# Nanobody variants against a DUF4258 domain-containing protein

Target, a DUF4258 domain-containing protein: MARISLTAAARRRASKGRIVAALRNAGMPLEISERDGVVRVYFIGIDDRGIELELILAPHLDDDDRWVVIHAMPTRFRKNW

Starting nanobody, numbered sequentially along the chain: QVQLQESGGGLVQPGGSLRLSCAASGFIDEYFWDSWVRQAPGEGREWVSRIDHDEKESYYADSVKGRFTIARDNVKNTLYLLMDSLKSDDTAVYYCARLHFGGSFDDVRFYWGQGTQVTVSS

The two are predicted to dock like this:
Amino acid sequence: MARISLTAAARRRASKGRIVAALRNAGMPLEISERDGVVRVYFIGIDDRGIELELILAPHLDDDDRWVVIHAMPTRFRKNW
Amino acid sequence: QVQLQESGGGLVQPGGSLRLSCAASGFIDEYFWDSWVRQAPGEGREWVSRIDHDEKESYYADSVKGRFTIARDNVKNTLYLLMDSLKSDDTAVYYCARLHFGGSFDDVRFYWGQGTQVTVSS
Repeated sequence: MARISLTAAARRRASKGRIVAALRNAGMPLEISERDGVVRVYFIGIDDRGIELELILAPHLDDDDRWVVIHAMPTRFRKNW
Repeated sequence: QVQLQESGGGLVQPGGSLRLSCAASGFIDEYFWDSWVRQAPGEGREWVSRIDHDEKESYYADSVKGRFTIARDNVKNTLYLLMDSLKSDDTAVYYCARLHFGGSFDDVRFYWGQGTQVTVSS
């Protein structure tokens, strides 16, 4: 498995264990975009609690086996009020 | 084991044109997102262009829109960057990059080429 790290923002929304579980069952990337020179790869997957997570990852430029999870949020809570 | 090899760089005058190529070896399947990224001396990397796996969408940085064109030849497994109306600000090492999706996140890899120098100087 590719190594991942989490930004503080992502850690506030989901534990690393939930994010890893969701990534393991995610299918093809839903979208790839670029913002401010950073490629972002979008996935949706089901975590180990059965909750669907939206995940945004950026590749680590200095290590081709590393990814940074910059966003993790349950899809049913995207519009929290 | 994908290897990416850029070629086609060189010295050109302002207003000139150049075509970069990126030959890929190893995997030949259909789930690639390919990009051109450049790095000028003393600066960070800038994503210049990207083409989606199905080739229906292309992205260009504002600095190159209308002047650069990304293209991919899936038969030759080769990515191209067609650069027109070159300016001195385009001087950089140009890298190709490939995101490969092999069916699950465990098979997601990001590959980089070695780079090719483009110099725009009168």

All structures and affinity changes described here were computed, not measured.

## F105Y

Predicted affinity fell with F105Y, which added a hydroxyl to an aromatic ring in the binder's CDR3. Neither the starting nanobody nor this variant could be placed reliably on the target, so there were no contacts to explain the fall. The starting nanobody remained the parent sequence.

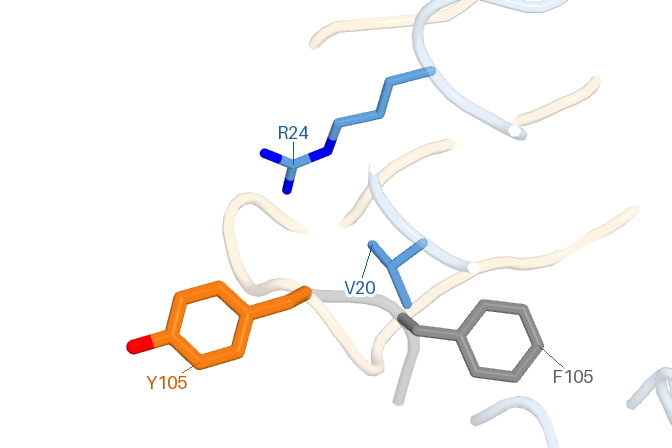
F105Y near target V20 and R24, with the earlier binder laid onto the variant's pose, the old side chain in gray, the new one in orange and target residues in blue. Dashes in these pictures mark polar contacts in a single prediction; the discussion ignores those that don't recur across predictions.

## D106F

The CDR3 mutation D106F raised predicted affinity. With aspartate the binder had no well-defined position, whereas the new phenylalanine lay against target M1 and the helix residues L23 and R24. A ring can cover methionine, leucine and the aliphatic stem of arginine, so this patch probably favored nonpolar packing over a negative charge, despite the arginine. D106F was carried into the parent sequence.

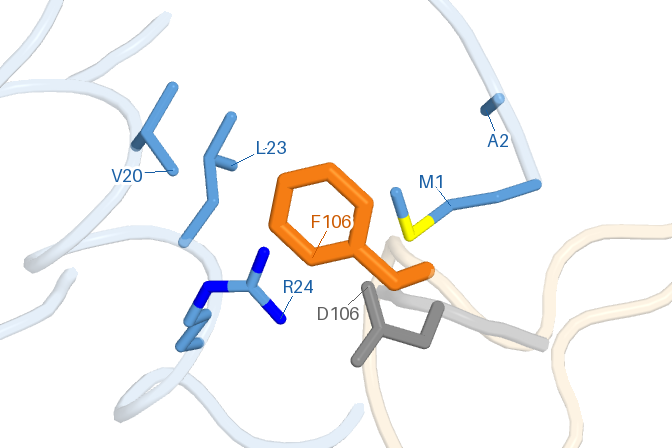
D106F beside target M1, A2, V20, L23 and R24.

## R50D/Y59E/G103N/F105H

With R50D/Y59E/G103N/F105H, predicted affinity fell sharply. In the parent's CDR2, R50 formed a salt bridge with target E34, while Y59 contacted target E34 and G37 and hydrogen-bonded to the G37 backbone. In CDR3, G103 only grazed target A26, G27 and M28, and F105 sat among target A2, I4, L23, F43, L57 and W67.

The variant had no dependable placement. The new acidic residues may have repelled target E34, and histidine may have been too polar for the hydrophobic patch, but their effects could not be separated.

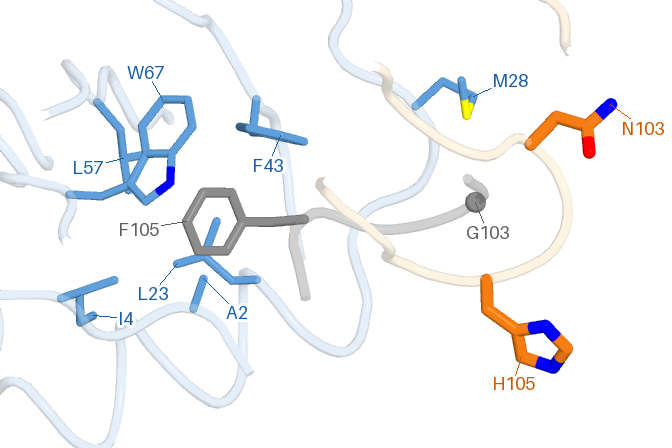
F105H and G103N, with the variant laid onto the parent's pose, among target A2, I4, L23, M28, F43, L57 and W67.

## F101Q

F101Q lowered predicted affinity. The CDR3 phenylalanine had rested on target M28, P29, I32, V41 and F43, and with glutamine the modelled complex became uncertain. All of those target side chains are nonpolar, so an amide would probably have given up water without finding good hydrogen-bond partners.

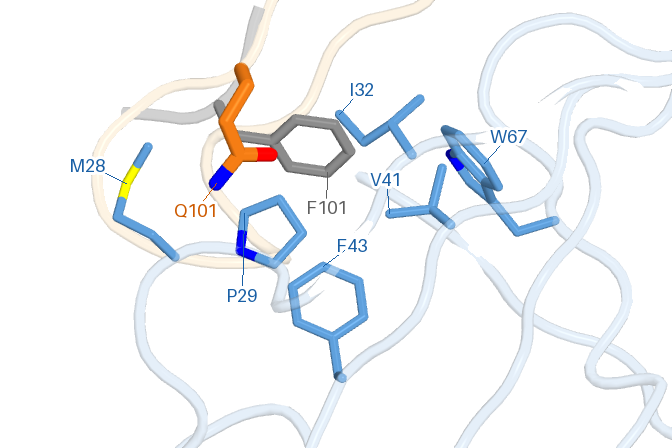
F101Q with target M28, P29, I32, V41, F43 and W67.

## Y59L

Predicted affinity fell when Y59L was introduced in CDR2. Tyrosine had lain against target E34 and G37 and made a hydrogen bond to the G37 backbone. Leucine is shorter and has no hydroxyl, which may account for the fall, although the variant's placement was too uncertain to show its contacts.

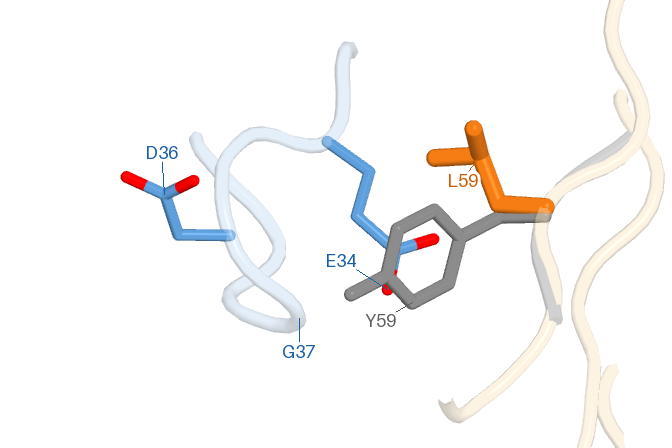
Y59L near target E34, D36 and G37, with the variant superimposed on the parent's pose.

## W33E

The W33E variant showed a fall in predicted affinity. The CDR1 tryptophan had covered target I32, a strand residue, and no reliable binding mode emerged with glutamate. A smaller, charged side chain was presumably a poor partner for isoleucine. The parent sequence still carried only D106F.

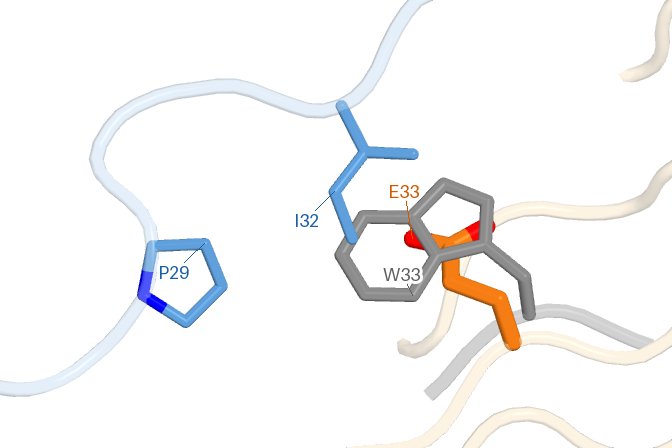
W33E beside target P29 and I32.

## V108L

Predicted affinity rose sharply with V108L in CDR3. Valine had contacted only target W67, while leucine reached both W67 and F43. The extra carbon probably filled space beside these aromatic strand residues.

The rest of the interface adjusted too. Backbone-to-backbone hydrogen bonds appeared between binder W47 and target G37 and between binder F106 and target A2, and binder F101 traded target V41 for G27. Binder W47 lost touch with target L61, as did binder F110 with target D64. Some of the rise may therefore have come from better overall seating. The parent sequence became D106F/V108L.

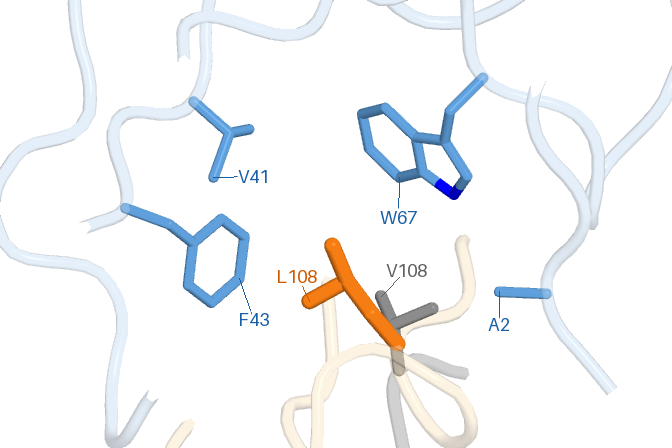
V108L with target A2, V41, F43 and W67.

## F110M

F110M left predicted affinity about the same. The CDR3 phenylalanine had touched target V39, P59 and W67, of which methionine kept only W67. Binder L108 gained a backbone hydrogen bond to target W67. Meanwhile binder W47 lost its hydrogen bond with target G37 and its contact with V39, and binder Y59 came away from target E34. The ring at 110 appeared dispensable, but the mutation was not carried forward.

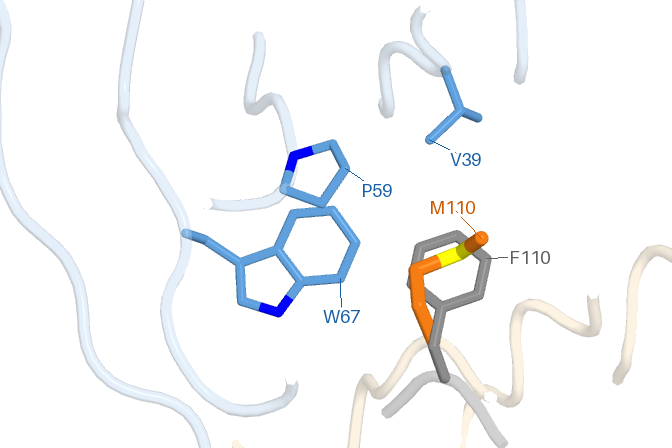
F110M near target V39, P59 and W67.

## F105I

F105I brought a fall in predicted affinity. Isoleucine kept the ring's contacts with target I4, L23, F43 and L57 but missed A2 and W67, and the hydrogen bond between binder W47 and target G37 disappeared. New packing of binder L99 against target I32 and binder F106 against target I4, along with a backbone hydrogen bond from binder L108 to target W67, apparently did not compensate. Being hydrophobic did not seem to be enough at this position.

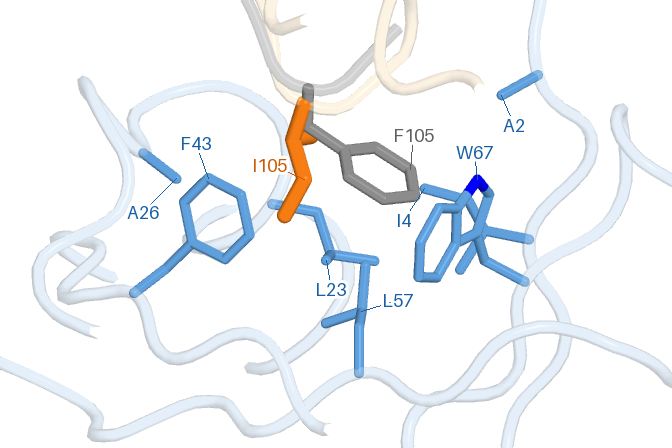
F105I among target A2, I4, L23, A26, F43, L57 and W67.

## F101Q in the D106F/V108L background

When F101Q was made in this parent sequence, predicted affinity fell steeply. Phenylalanine now lay across the target loop at G27, M28 and P29 and reached F43, and glutamine again left the binder without a clear position. The fall in both backgrounds suggested that this site needed a nonpolar side chain.

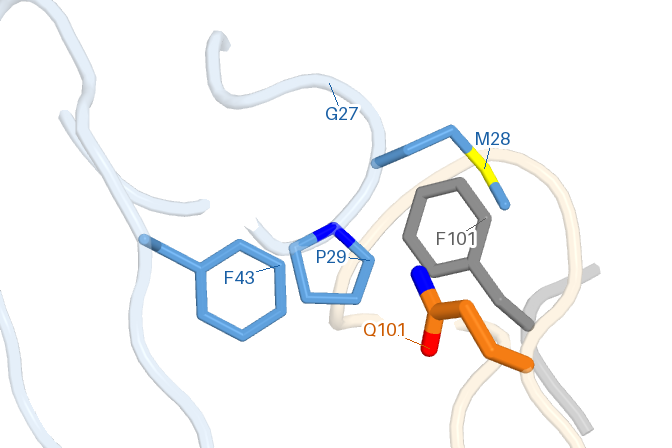
F101Q beside target G27, M28, P29 and F43.

## R50L/Y59L/L99M/F101I

The combination R50L/Y59L/L99M/F101I caused a large fall in predicted affinity. In the parent, R50 lay along target I32 and E34, hydrogen-bonding to the backbone of the first and forming a salt bridge with the second. Binder Y59 also touched target E34, L99 in CDR3 met target W67, and F101 covered the target's G27–P29 loop and F43.

The variant could not be positioned with confidence. Leucine cannot replace arginine's polar bonds, which was one plausible cause, but Y59L had already been unfavorable alone and the CDR3 mutations may also have contributed.

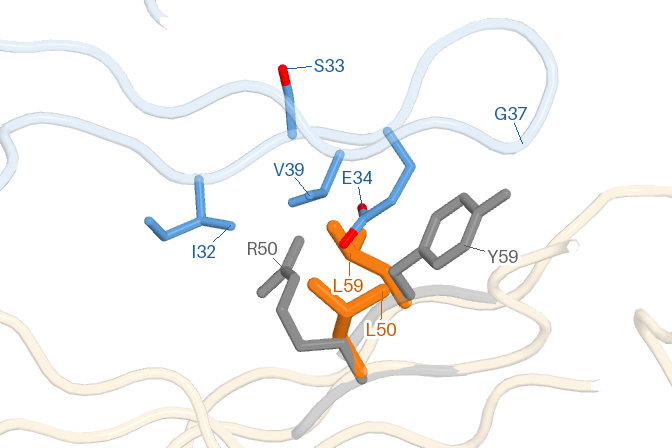
R50L and Y59L, with the variant laid onto the parent's pose, near target I32, S33, E34, G37 and V39.

## W33Y

Predicted affinity fell sharply with W33Y. Tryptophan had spanned target P29 and I32, whereas tyrosine contacted I32 and V39. Binder Y31 lost target M28, and binder W47 lost both target V39 and its hydrogen bond with G37, though binder W112 picked up target D64. Taken with W33E, this suggested that the position depended on the breadth of the indole, which a smaller aromatic ring could not supply.

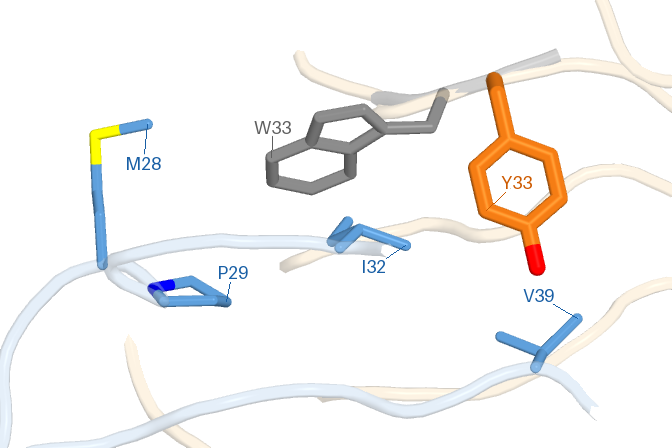
W33Y with target M28, P29, I32 and V39.

## Y59S/L99I/F101Y/F106I

A steep fall in predicted affinity followed Y59S/L99I/F101Y/F106I. Serine at 59 lost target E34 and found no stable partner, while I99 kept target W67 and added V39. Y101 touched target I32 in place of the G27–P29 loop and F43. I106 retained only target M1, giving up L23, R24 and the backbone hydrogen bond with A2.

The whole binder shifted. Its W33 left target P29 and gained S33 and V39, and its F110 made a backbone hydrogen bond to target D65. The hydrogen bonds from binder W47 and R50 to the target backbone were lost. Poorer anchoring at 101 and 106 could explain the shift, but no mutation was isolated.

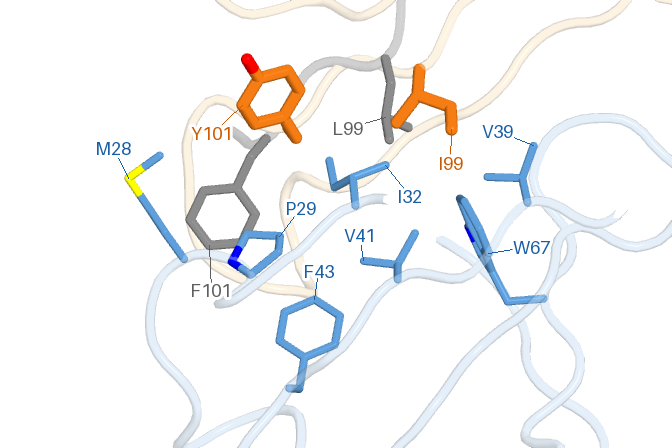
F101Y and L99I among target M28, P29, I32, V39, V41, F43 and W67.

## Y31F

Predicted affinity held roughly steady with Y31F in CDR1. Both rings rested against target M28, and the only added contact was between binder R45 and target L61. The hydroxyl seemed to contribute little, and the parent sequence stayed as it was.

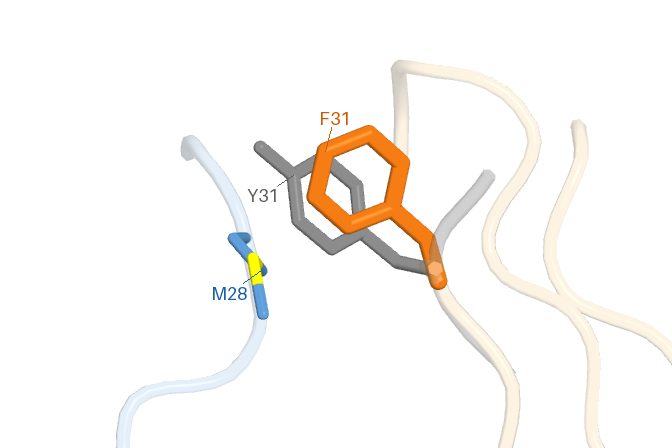
Y31F beside target M28.

## Y31Q/F105L/F106D/R109H

Y31Q/F105L/F106D/R109H lowered predicted affinity greatly. In the parent, Y31 contacted target M28, F105 occupied the hydrophobic patch around target L23 and F43, and F106 engaged target M1, A2, L23 and R24. Binder R109 merely brushed target D64. No trustworthy placement was found for the variant. F106D reversed an earlier favorable mutation and was a likely contributor, though the rings at 31 and 105 were removed at the same time.

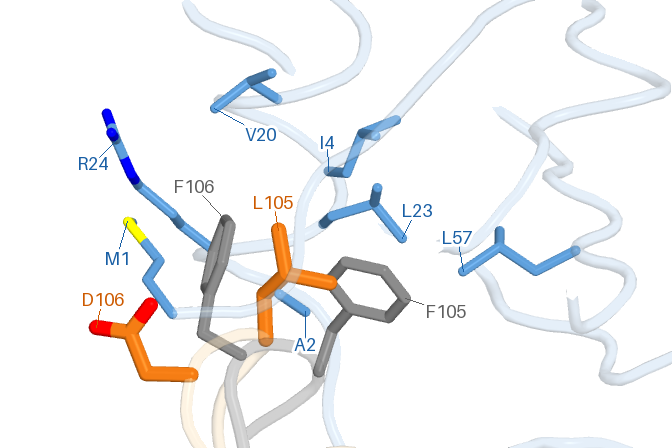
F105L and F106D with target M1, A2, I4, V20, L23, R24 and L57.

## Y31F/R50K/L108G/R109N

Predicted affinity fell far below the parent's with Y31F/R50K/L108G/R109N. Binder F31 kept target M28. Lysine at 50 preserved the positive charge but lay against target V39, without arginine's salt bridge to E34 or hydrogen bond to I32. Glycine at 108 gave up target F43 and W67 and only skimmed A2 and D65. N109 replaced a faint contact with target D64 by a backbone hydrogen bond to D65.

Elsewhere, binder R45 gained target L61, binder F101 swapped target G27 for V41, and binder W47 lost its hydrogen bond with target G37. Since Y31F alone had been neutral, the lost contacts at 50 and 108 offered the likeliest explanation.

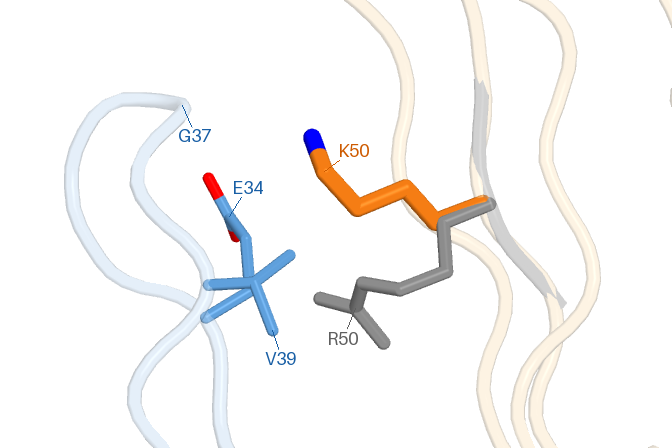
R50K near target E34, G37 and V39, with the parent laid onto the variant's pose.

## F105V

With F105V, predicted affinity was essentially unchanged. Valine kept only target F43 from the broad patch that phenylalanine had covered, while binder F106 gained target I4 and binder L108 gained a backbone hydrogen bond to target W67. The contacts at 105 did not explain why valine was tolerated when isoleucine was not. The hydrogen bond between binder W47 and target G37 survived here, but F110M had lost it without penalty. The parent sequence kept F105.

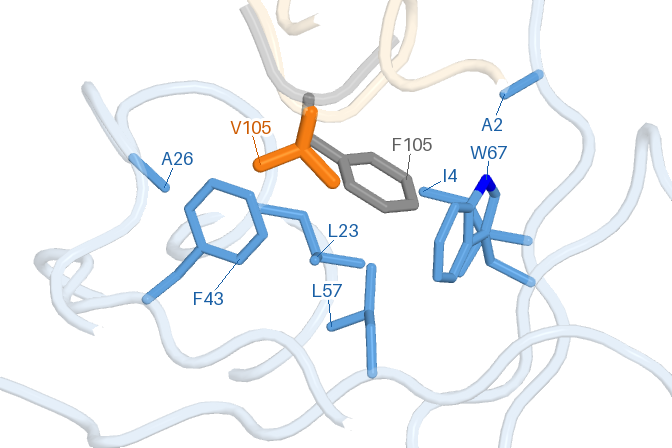
F105V among target A2, I4, L23, A26, F43, L57 and W67.

## Y31F/S58T/D107S/F110L

Predicted affinity rose with Y31F/S58T/D107S/F110L. Binder F31 stayed on target M28, and neither position 58 in CDR2 nor 107 in CDR3 made a consistent target contact before or after. Leucine at 110 kept target P59 but released V39 and W67, and binder F106 lost target L23.

With no contacts gained, the interface gave no clear reason for the rise. Removing the charge at 107 or altering the loop's shape might have helped, but no single mutation could be credited. All four entered the parent sequence.

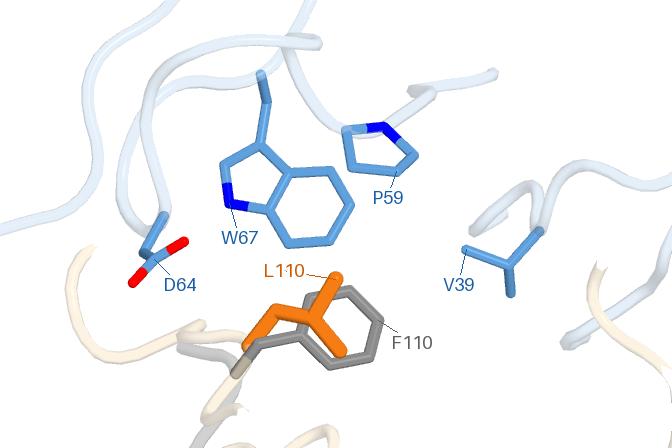
F110L with target V39, P59, D64 and W67.

## F105L

F105L produced a large fall in predicted affinity. Leucine held target L23, F43 and L57 but lost A2, I4 and W67. Binder F106 gained target I4 and L23 and binder L108 gained target V41, while the hydrogen bond between binder W47 and target G37 was lost. Because the still smaller valine had been tolerated in the previous parent, size alone was an unlikely cause. Side-chain shape and its effect on how the binder sat may have mattered more. The mutation was not kept.

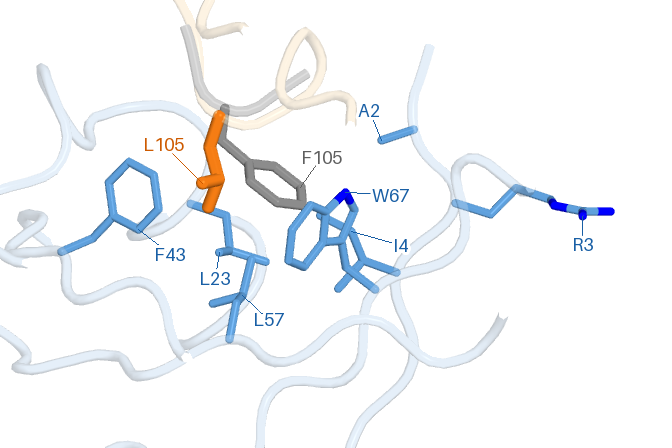
F105L among target A2, R3, I4, L23, F43, L57 and W67.

## Y31F/S58T/D106F/D107S/V108L/F110L

The best design overall carried Y31F/S58T/D106F/D107S/V108L/F110L. Its predicted affinity was far above that of the starting nanobody, and its interface was modelled with confidence.

Final sequence: QVQLQESGGGLVQPGGSLRLSCAASGFIDEFFWDSWVRQAPGEGREWVSRIDHDEKETYYADSVKGRFTIARDNVKNTLYLLMDSLKSDDTAVYYCARLHFGGSFFSLRLYWGQGTQVTVSS

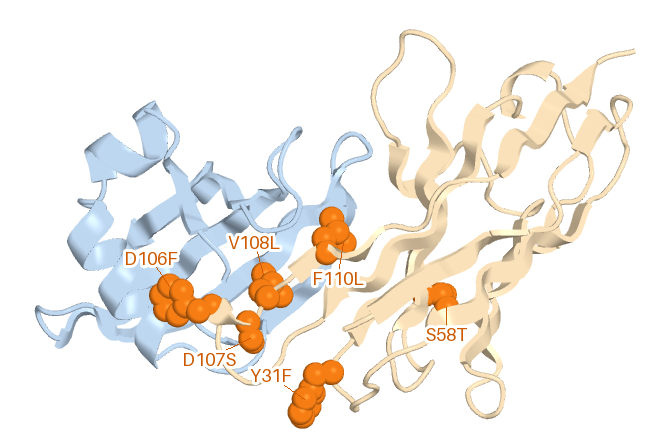
The whole final complex, with the target in pale blue, the binder in pale orange and side chains that differ from the start as orange spheres.

The predictions favored a binder that covered the target's nonpolar surface with a hydrophobic CDR3. Phenylalanine was favored at 101, over the target's G27–P29 loop and F43, and at 106, against target M1 and R24. Leucine at 108 reached both target F43 and W67, with binder L99 also touching W67. At 105, phenylalanine gave the broadest coverage of the patch around target I4, L23, F43 and L57, and valine was the only replacement tried that matched its predicted affinity.

Outside CDR3, the favored design kept tryptophan at 33 across target P29 and I32, arginine at 50 bonded to target E34 and the I32 backbone, and tyrosine at 59 beside target E34. Its framework W47, which was never mutated, lay along target E34 and G37–V39. Binder positions 31 and 110 were more permissive, accepting tyrosine or phenylalanine at the first and phenylalanine, methionine or leucine at the second.

The predictions disfavored glutamate at binder position 33, glutamine at 101 and aspartate at 106, all polar groups facing largely nonpolar surface. Every combination that replaced R50 also fared poorly, although that residue was never changed alone. Keeping a side chain hydrophobic or aromatic was no safeguard, since W33Y, Y59L, F105I, F105L and F105Y each lowered predicted affinity.